# Tuning a nanobody against Chlorovirus protein disulfide isomerase

The target, protein disulfide isomerase from Chlorovirus: MSGHDNFKTFLPFKRDLKTPCVLFAKWDNCGHCHHMAPHMKTVQSQLRGSMPVYAVDAEKQSKVCEQLKVKGFPTIMVLRKDRIVKKYNGPQDPQKILAFVKSAAA

The starting nanobody (both chains numbered sequentially, without an antibody scheme): EVQLVESGGGLVQAGGSLRLSCAASGFSVSNNFIYWYRQAPGKEREWVAAITPRGRTNYADSVKGRFTISRDNSKNTVYLQMNSLKPEDTAVYYCNVALYTGNRMTDEYWGQGTQVTVSS

The predicted pose of the binder on its target:
């Protein structure tokens, strides 16, 4: 992984928000989030051109996390076109995350 | 073993104040997002307040300006200062944490709760 975070920040009210999208809720000193991050880079790469992956900064965007009903971190979610949120509750495995994302977005 | 123990509830007149405590063990309050919830009889549990690892706070609209969440890291304890209490604040108050357990994304832990009763 390069030295830069490639995930755009989730902006729920932005006019050009693309849905469905994957949300990666995390914070900067979260050890499990650091372990998840390379898996989410893999997921992002596999979804290029089909579905964006956004970050939700749990510290700076705590109100957004409350609205998404996210309490623990990391949390991986799909925000569907119909605005329903589906949360991943499986292991930190990029192929299982990808399968979840494709199913949840349909 | 993860445990959360709430205390400080009681009976208070409208307009009064109470301070709730949540003593935590098995994890560090300074490294986690800690939440207060409440549940009135016959109603669903509702979120009240949160404190982040960096100490940022957020509140439900119904309590904003009246309630303050804080923590003392040396005692591994989170507090809820409740001022200007109203009868609609009557509920069992719970503290809550969601921890990553390795076999799932997160698991939620709850205390047993402490009763707050606000008389009119």
């Amino acid at each position: 992984m390069s030295g830069h975070d490639n995930f755009k920040t989730f902006l729920p009210f932005k006019r050009d928000l693309k849905t469905p999208c994957v949300l990666f809720a995390k914070w900067d000193n979260c050890g499990h989030c650091h372990h998840m991050a390379p898996h989410m880079k893999t997921v992002q790469s596999q979804l290029r051109g089909s579905m964006p992956v956004y970050a939700v900064d749990a510290e700076k965007q705590s109100k957004v996390c409350e609205q998404l009903k996210v309490k623990g971190f990391p949390t991986i979610m799909v925000l569907r076109k119909d605005r329903i949120v589906k949360k991943y509750n499986g292991p930190q495995d990029p192929q299982k995350i990808l399968a979840f994302v494709k199913s949840a977005a349909a | 073993e993860v445990q959360l123990v709430e205390s400080g509830g009681g009976l208070v007149q409208a307009g009064g104040s109470l301070r709730l405590s949540c003593a935590a063990s098995g994890f560090s309050v300074s490294n986690n997002f800690i939440y207060w919830y409440r549940q009135a009889p016959g109603k669903e549990r509702e979120w009240v307040a949160a404190i982040t690892p960096r100490g940022r706070t957020n509140y439900a609209d119904s309590v904003k300006g009246r309630f303050t969440i804080s923590r003392d890291n040396s005692k591994n304890t989170v507090y809820l200062q409740m001022n200007s209490l109203k009868p609609e604040d009557t509920a069992v108050y719970y503290c809550n944490v969601a921890l990553y357990t390795g076999n799932r994304m997160t698991d939620e832990y709850w205390g047993q709760g402490t009763q707050v009763t606000v008389s009119s």

Every structure and binding effect here is predicted by computer rather than measured.

## The CDR loops and the target's loop surface

Is binding preserved when the nanobody takes Thr57→Ala and Thr106→Leu? Yes, predicted binding is essentially preserved. Position 57, in CDR2, has no lasting contact with the target as either residue. In CDR3, Leu106 rests on the target's Gly72 as threonine does, and the binder's Met105 picks up a contact with target Gly90. With no clear benefit, the starting design remains the parent, the best design so far on which each trial builds.

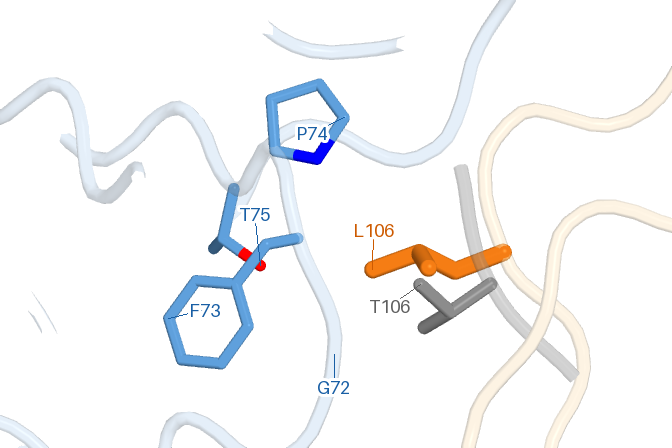
Thr106→Leu beside target Gly72, Phe73, Pro74 and Thr75, with the old side chain in gray, the new one in orange and target residues in blue. These views use one predicted model apiece and draw its polar contacts as dashes; the discussion ignores those that don't recur across predictions.

Is it true that the Phe33→Leu, Arg54→Met variant binds more poorly than the parent? Yes, it is predicted to bind far more poorly. In the parent, Phe33 of CDR1 lies against target Trp27, Ala58 and Phe73, while Arg54 of CDR2 forms a salt bridge with target Asp28. The swaps remove an aromatic ring and a positive charge. Either loss could matter, and the variant cannot be placed reliably on the target.

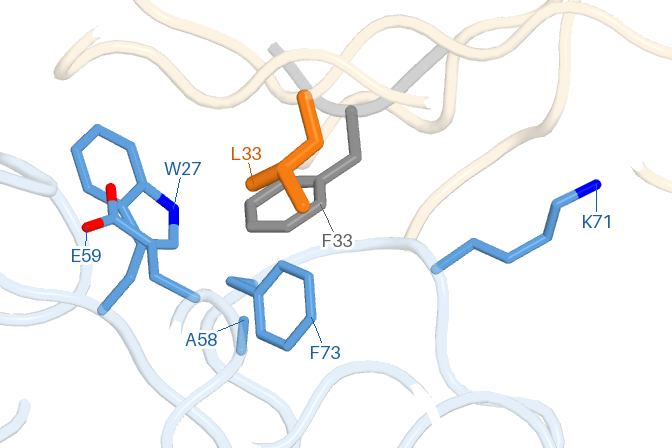
Phe33→Leu with target Trp27, Ala58, Glu59, Lys71 and Phe73.

Do Arg54→Ile and Tyr100→Phe render the nanobody less effective at binding? Yes, far less effective in the prediction. Isoleucine cannot pair with the charge of target Asp28, and phenylalanine lacks the hydroxyl that probably lets Tyr100, in CDR3, hydrogen-bond to target Gln92. Losing these polar groups is a plausible cause, though there is no trustworthy bound structure to check.

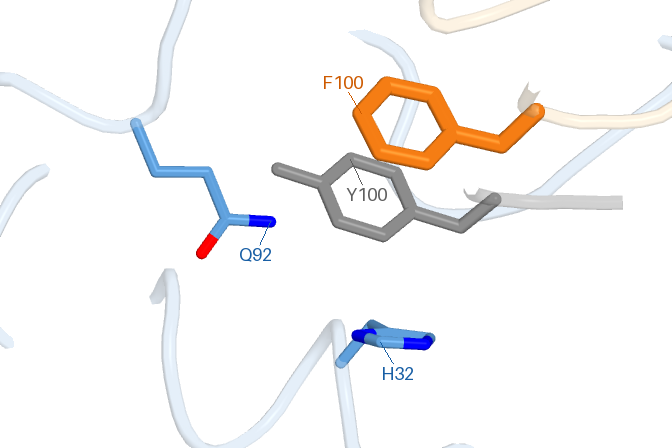
Tyr100→Phe with target His32 and Gln92.

In what direction, if any, do Phe33→Val and Thr52→Pro move binding? Predicted binding moves sharply downward. Valine is probably too short to span the aromatic patch that Phe33 covers. Proline gives up the hydrogen bond from Thr52 to target Glu59 and may also distort CDR2. The variant finds no convincing way to sit on the target, and the two effects cannot be separated.

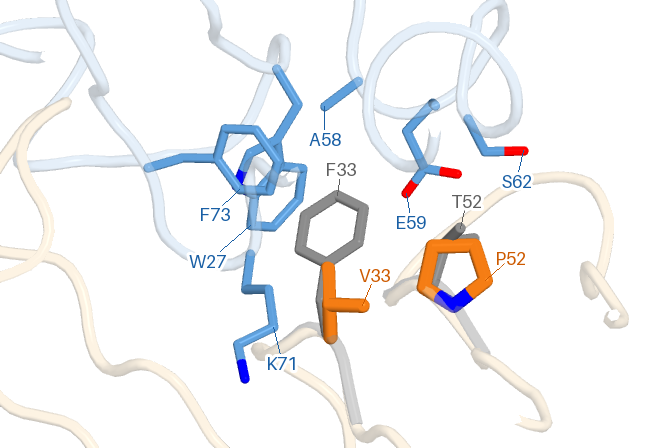
Phe33→Val and Thr52→Pro laid onto the parent's pose, near target Trp27, Glu59 and Phe73.

Gain, loss or no change from Ala50→Val with Thr106→Leu? A predicted gain, and this variant becomes the parent. The contacts do not explain it: position 50 in CDR2 has no persistent partner before or after, and position 106 still rests on target Gly72. Since Leu106 also appears in the neutral first trial, valine may be helping, perhaps by firming up the nanobody's own packing, but neither swap is tested alone.

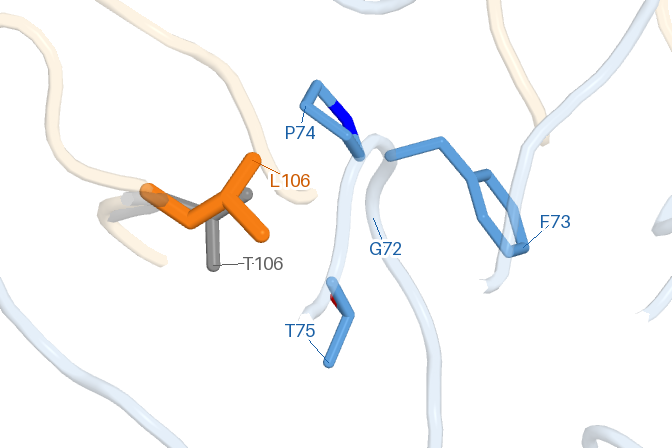
Thr106→Leu alongside the target stretch from Gly72 to Thr75.

## CDR2, CDR3 and the edges of the site

Do Arg54→Lys and Arg104→Ser weaken or strengthen binding? Neither; computed binding is steady, and the parent stays. Lys54 keeps the packing and backbone hydrogen bond with target Glu59 but loses the salt bridge to target Asp28, which suggests that this bridge is dispensable here. Position 104 in CDR3 only grazes the target around Gly90 and Pro91 with either side chain.

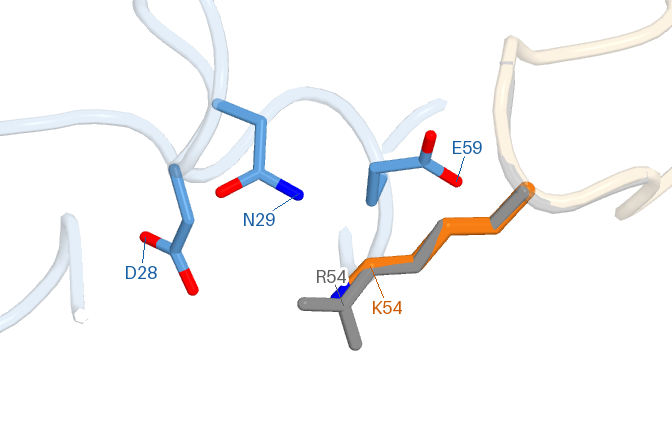
Arg54→Lys with target Asp28, Asn29 and Glu59.

Does binding hold up with Asn58→Asp and Tyr100→Ile? No, it is predicted to fall. In CDR2, position 58 trades a hydrogen bond to target Ser62 for packing against Ser62 and Lys63. Ile100 still meets target His32 but loses tyrosine's packing on target Pro74 and the hydrogen bond to that residue's backbone. New polar contacts elsewhere, including a salt bridge from binder Asp61 to target Lys63, apparently do not compensate.

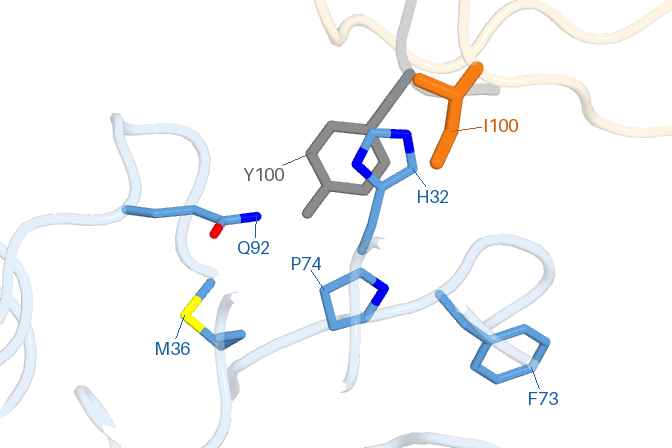
Tyr100→Ile among target His32, Met36, Phe73, Pro74 and Gln92.

Does the Arg56→Phe, Met105→Leu variant bind more poorly than the parent? No, it is predicted to bind more strongly, and both swaps carry forward. Where Arg56 of CDR2 only brushes target Glu59 and Lys60, phenylalanine settles against them, plausibly because even charged residues offer carbon stems for a ring to lie on. Leu105 in CDR3 gives up a faint contact with target Asn89.

The wider interface shifts too. Binder Tyr37 gains a hydrogen bond to target Glu66, and binder Trp47 and Pro53 add packing, while binder Tyr35 and Asn58 lose hydrogen bonds and Tyr100 leaves target His32. The credit belongs to the pair of swaps.

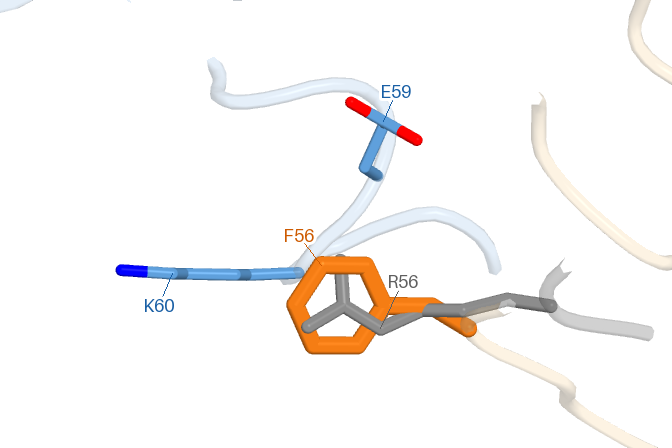
Arg56→Phe with target Glu59 and Lys60.

## Around the target's Trp27, Glu59 and Phe73

Do Phe33→Ile and Tyr100→Thr make the nanobody a less effective binder? Yes, it is expected to be much less effective. In this parent, Phe33 touches target Trp27, Ala58, Glu59 and Phe73, while Tyr100 lies on target Gly72 and hydrogen-bonds to the Phe73 backbone. Smaller, branched side chains probably cannot match the reach of these rings, and no dependable complex emerges.

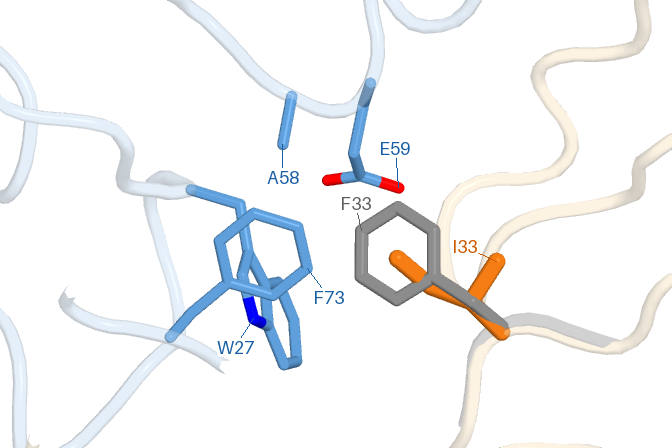
Phe33→Ile laid onto the parent's pose, with target Trp27, Ala58, Glu59 and Phe73.

Which way, if any, do Gly55→Leu and Tyr59→Ile shift binding? Steeply downward, by prediction. Leu55 skims target Glu59 just as glycine does, while Ile59 loses the hydrogen bond between the binder's backbone and target Lys63. Binder Tyr37 loses its bond to target Glu66 and Trp47 leaves Lys63, although binder Tyr35 and Tyr100 recover earlier contacts. A lost backbone bond suggests that CDR2 has shifted, perhaps because the loop needs glycine's flexibility or tyrosine's support.

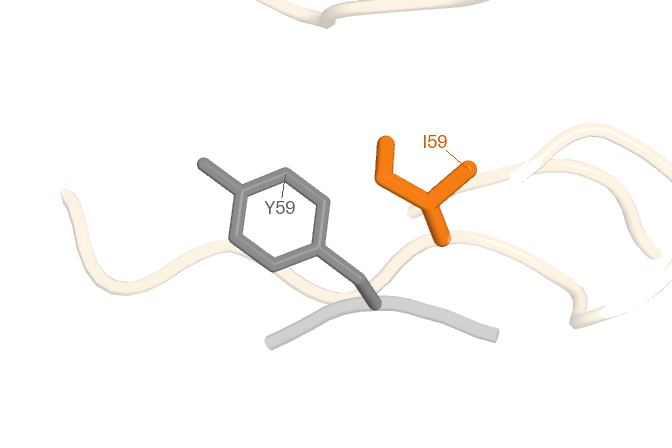
Tyr59→Ile, with no target residue near enough to draw.

Do Phe33→Leu and Pro53→Tyr bring a gain, a loss or no change? A large predicted loss. In the parent, Phe33 and CDR2's Pro53 both press against target Trp27 and Glu59, so the swaps disturb the same patch. Tyrosine may crowd it while removing proline's rigidity, but the variant's placement is too uncertain to say.

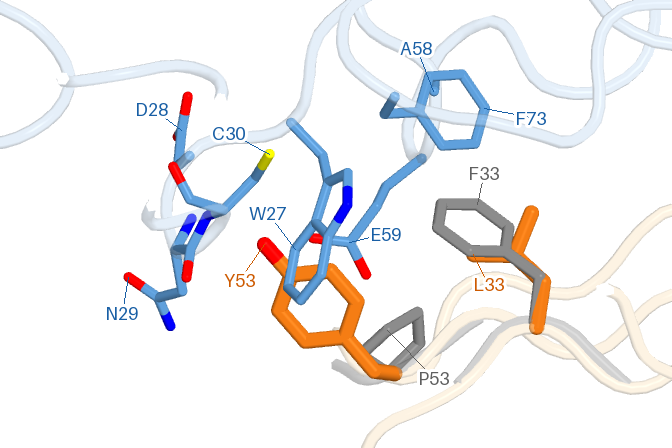
Phe33→Leu and Pro53→Tyr laid onto the parent's pose, near target Trp27, Asp28, Glu59 and Phe73.

Is binding weakened or strengthened by Phe33→Leu with Leu106→Tyr? Modelled binding is greatly weakened. Leu33 keeps hold of target Phe73 but no longer reaches Trp27, Ala58 or Glu59. Tyr106 rests on target Gly72 as leucine does, while binder Tyr100 moves from Gly72 to target His32. The shrunken footprint at position 33 is the likelier cause, in line with the other trials that remove this ring.

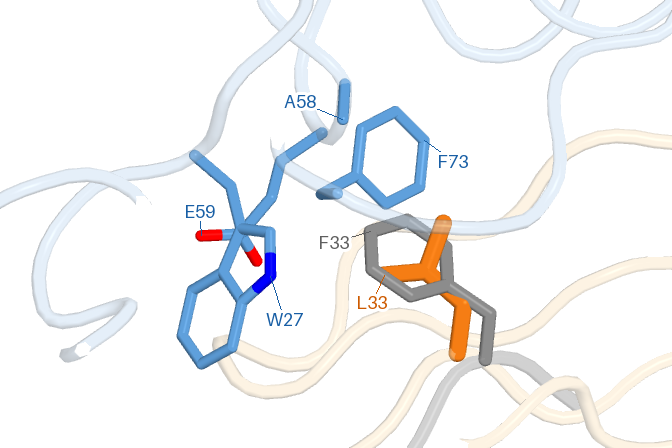
Phe33→Leu with target Trp27, Ala58, Glu59 and Phe73.

## The target's charged residues and the Gly72 loop

Is binding preserved with Arg54→Lys and Ala98→Asn? No, predicted binding is reduced. This time Lys54 keeps all of arginine's contacts, including the salt bridge to target Asp28. Asn98 in CDR3 still touches target Lys71, but binder Glu108 loses its salt bridge to that lysine. Given the earlier neutral trial containing Lys54, the larger, polar asparagine may be unsettling the arrangement around Lys71.

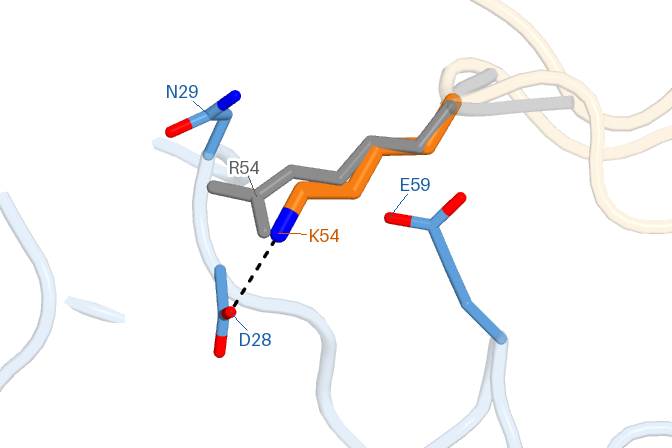
Arg54→Lys beside target Asp28, Asn29 and Glu59.

Is it true that Asn58→Asp alone leaves binding poorer than the parent's? No, binding is predicted to be stronger, and this variant becomes the parent. Asp58 lies against target Lys63 as asparagine does, and binder Leu106 adds a contact with target Lys71. A negative charge beside Lys63 plausibly helps even without forming a salt bridge. This also points to Ile100 as the liability in the earlier trial with Asp58, although the parents differ.

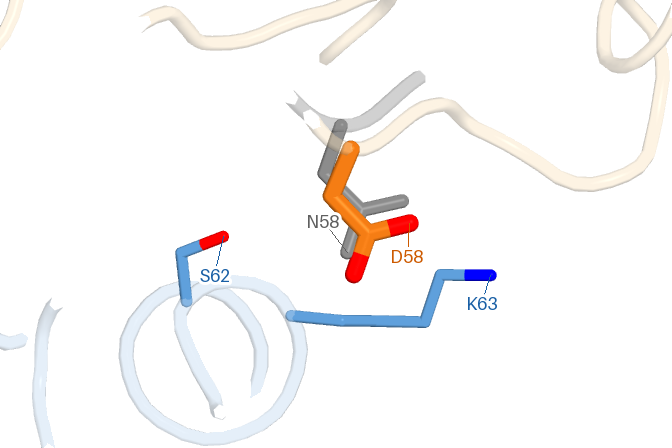
Asn58→Asp with target Ser62 and Lys63.

Do Val50→Thr and Leu106→Trp leave the nanobody less effective at binding? Yes, it is computed to be less effective. Thr50 puts a hydroxyl in place of a methyl group and loses a glancing contact with target Ser62. Trp106 keeps target Gly72 but exchanges Lys71 for Phe73, while binder Tyr100 loses its hold on Gly72 and the Phe73 backbone. The bulky tryptophan may be nudging Tyr100 toward target His32, which it now touches, though Thr50 could also contribute.

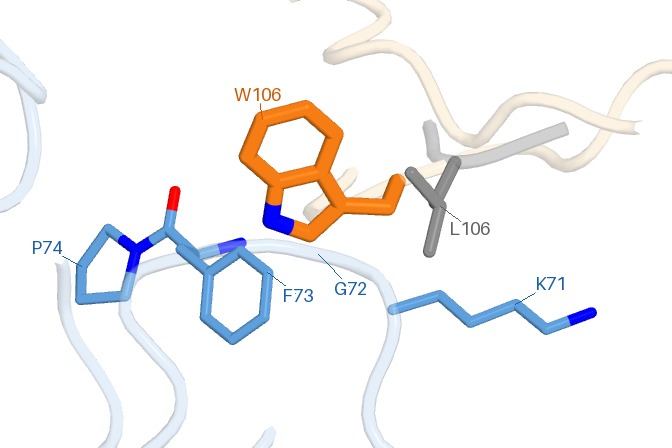
Leu106→Trp with target Lys71, Gly72, Phe73 and Pro74.

In what direction, if any, do Phe33→Leu and Gly55→Arg take binding? Far downward in the prediction, so the parent stays. The variant gives up the ring facing target Trp27 and Phe73, along with a flexible glycine beside target Glu59. It has no reliable bound arrangement, so any attraction between the new arginine and Glu59 cannot be judged.

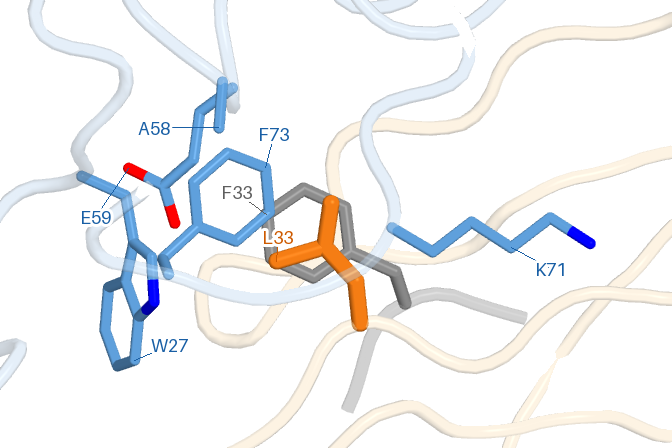
Phe33→Leu among target Trp27, Ala58, Glu59, Lys71 and Phe73.

## The interface as a whole

The best design carries Ala50→Val, Arg56→Phe, Asn58→Asp, Met105→Leu and Thr106→Leu. It is predicted to bind far better than the starting nanobody, with a confidently modelled interface.

Its sequence: EVQLVESGGGLVQAGGSLRLSCAASGFSVSNNFIYWYRQAPGKEREWVAVITPRGFTDYADSVKGRFTISRDNSKNTVYLQMNSLKPEDTAVYYCNVALYTGNRLLDEYWGQGTQVTVSS

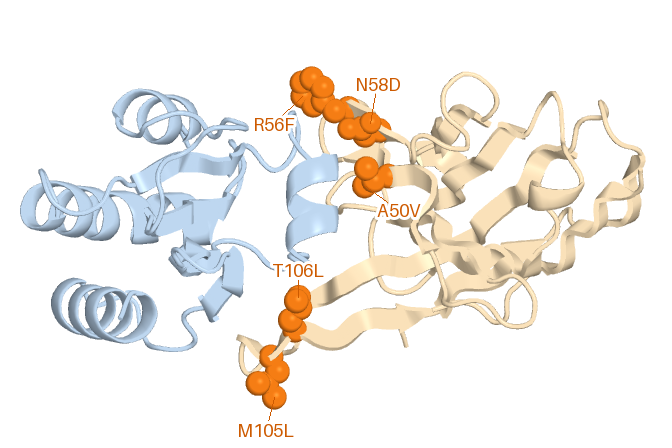
The final complex, with the target in pale blue, the binder in pale orange and side chains that differ from the start as orange spheres.

The predictions favor phenylalanine at binder position 33, against target Trp27 and Phe73. In CDR2 they favor Thr52, Pro53 and a positive residue at 54 around target Asp28 and Glu59, with Phe56 lying across target Glu59 and Lys60. The target's Lys63 and Lys71 suit acidic neighbors: binder Asp58 and Asp61 for the first, and Glu108 for the second, which binder Tyr35, Tyr37, Asn96 and a small Ala98 also surround. Binder Tyr100 and Leu106 cover the target's Gly72 loop, while framework Tyr37 and Trp47 meet target Glu66.

The predictions most consistently disfavor an aliphatic residue at binder position 33. Variants also fare worse when they remove the charge at 54, replace Gly55 or Tyr100, or put a large aromatic at 106. Each of these warnings comes from paired swaps, so the most cleanly isolated lesson is that an aspartate beside the target's Lys63 improves predicted binding.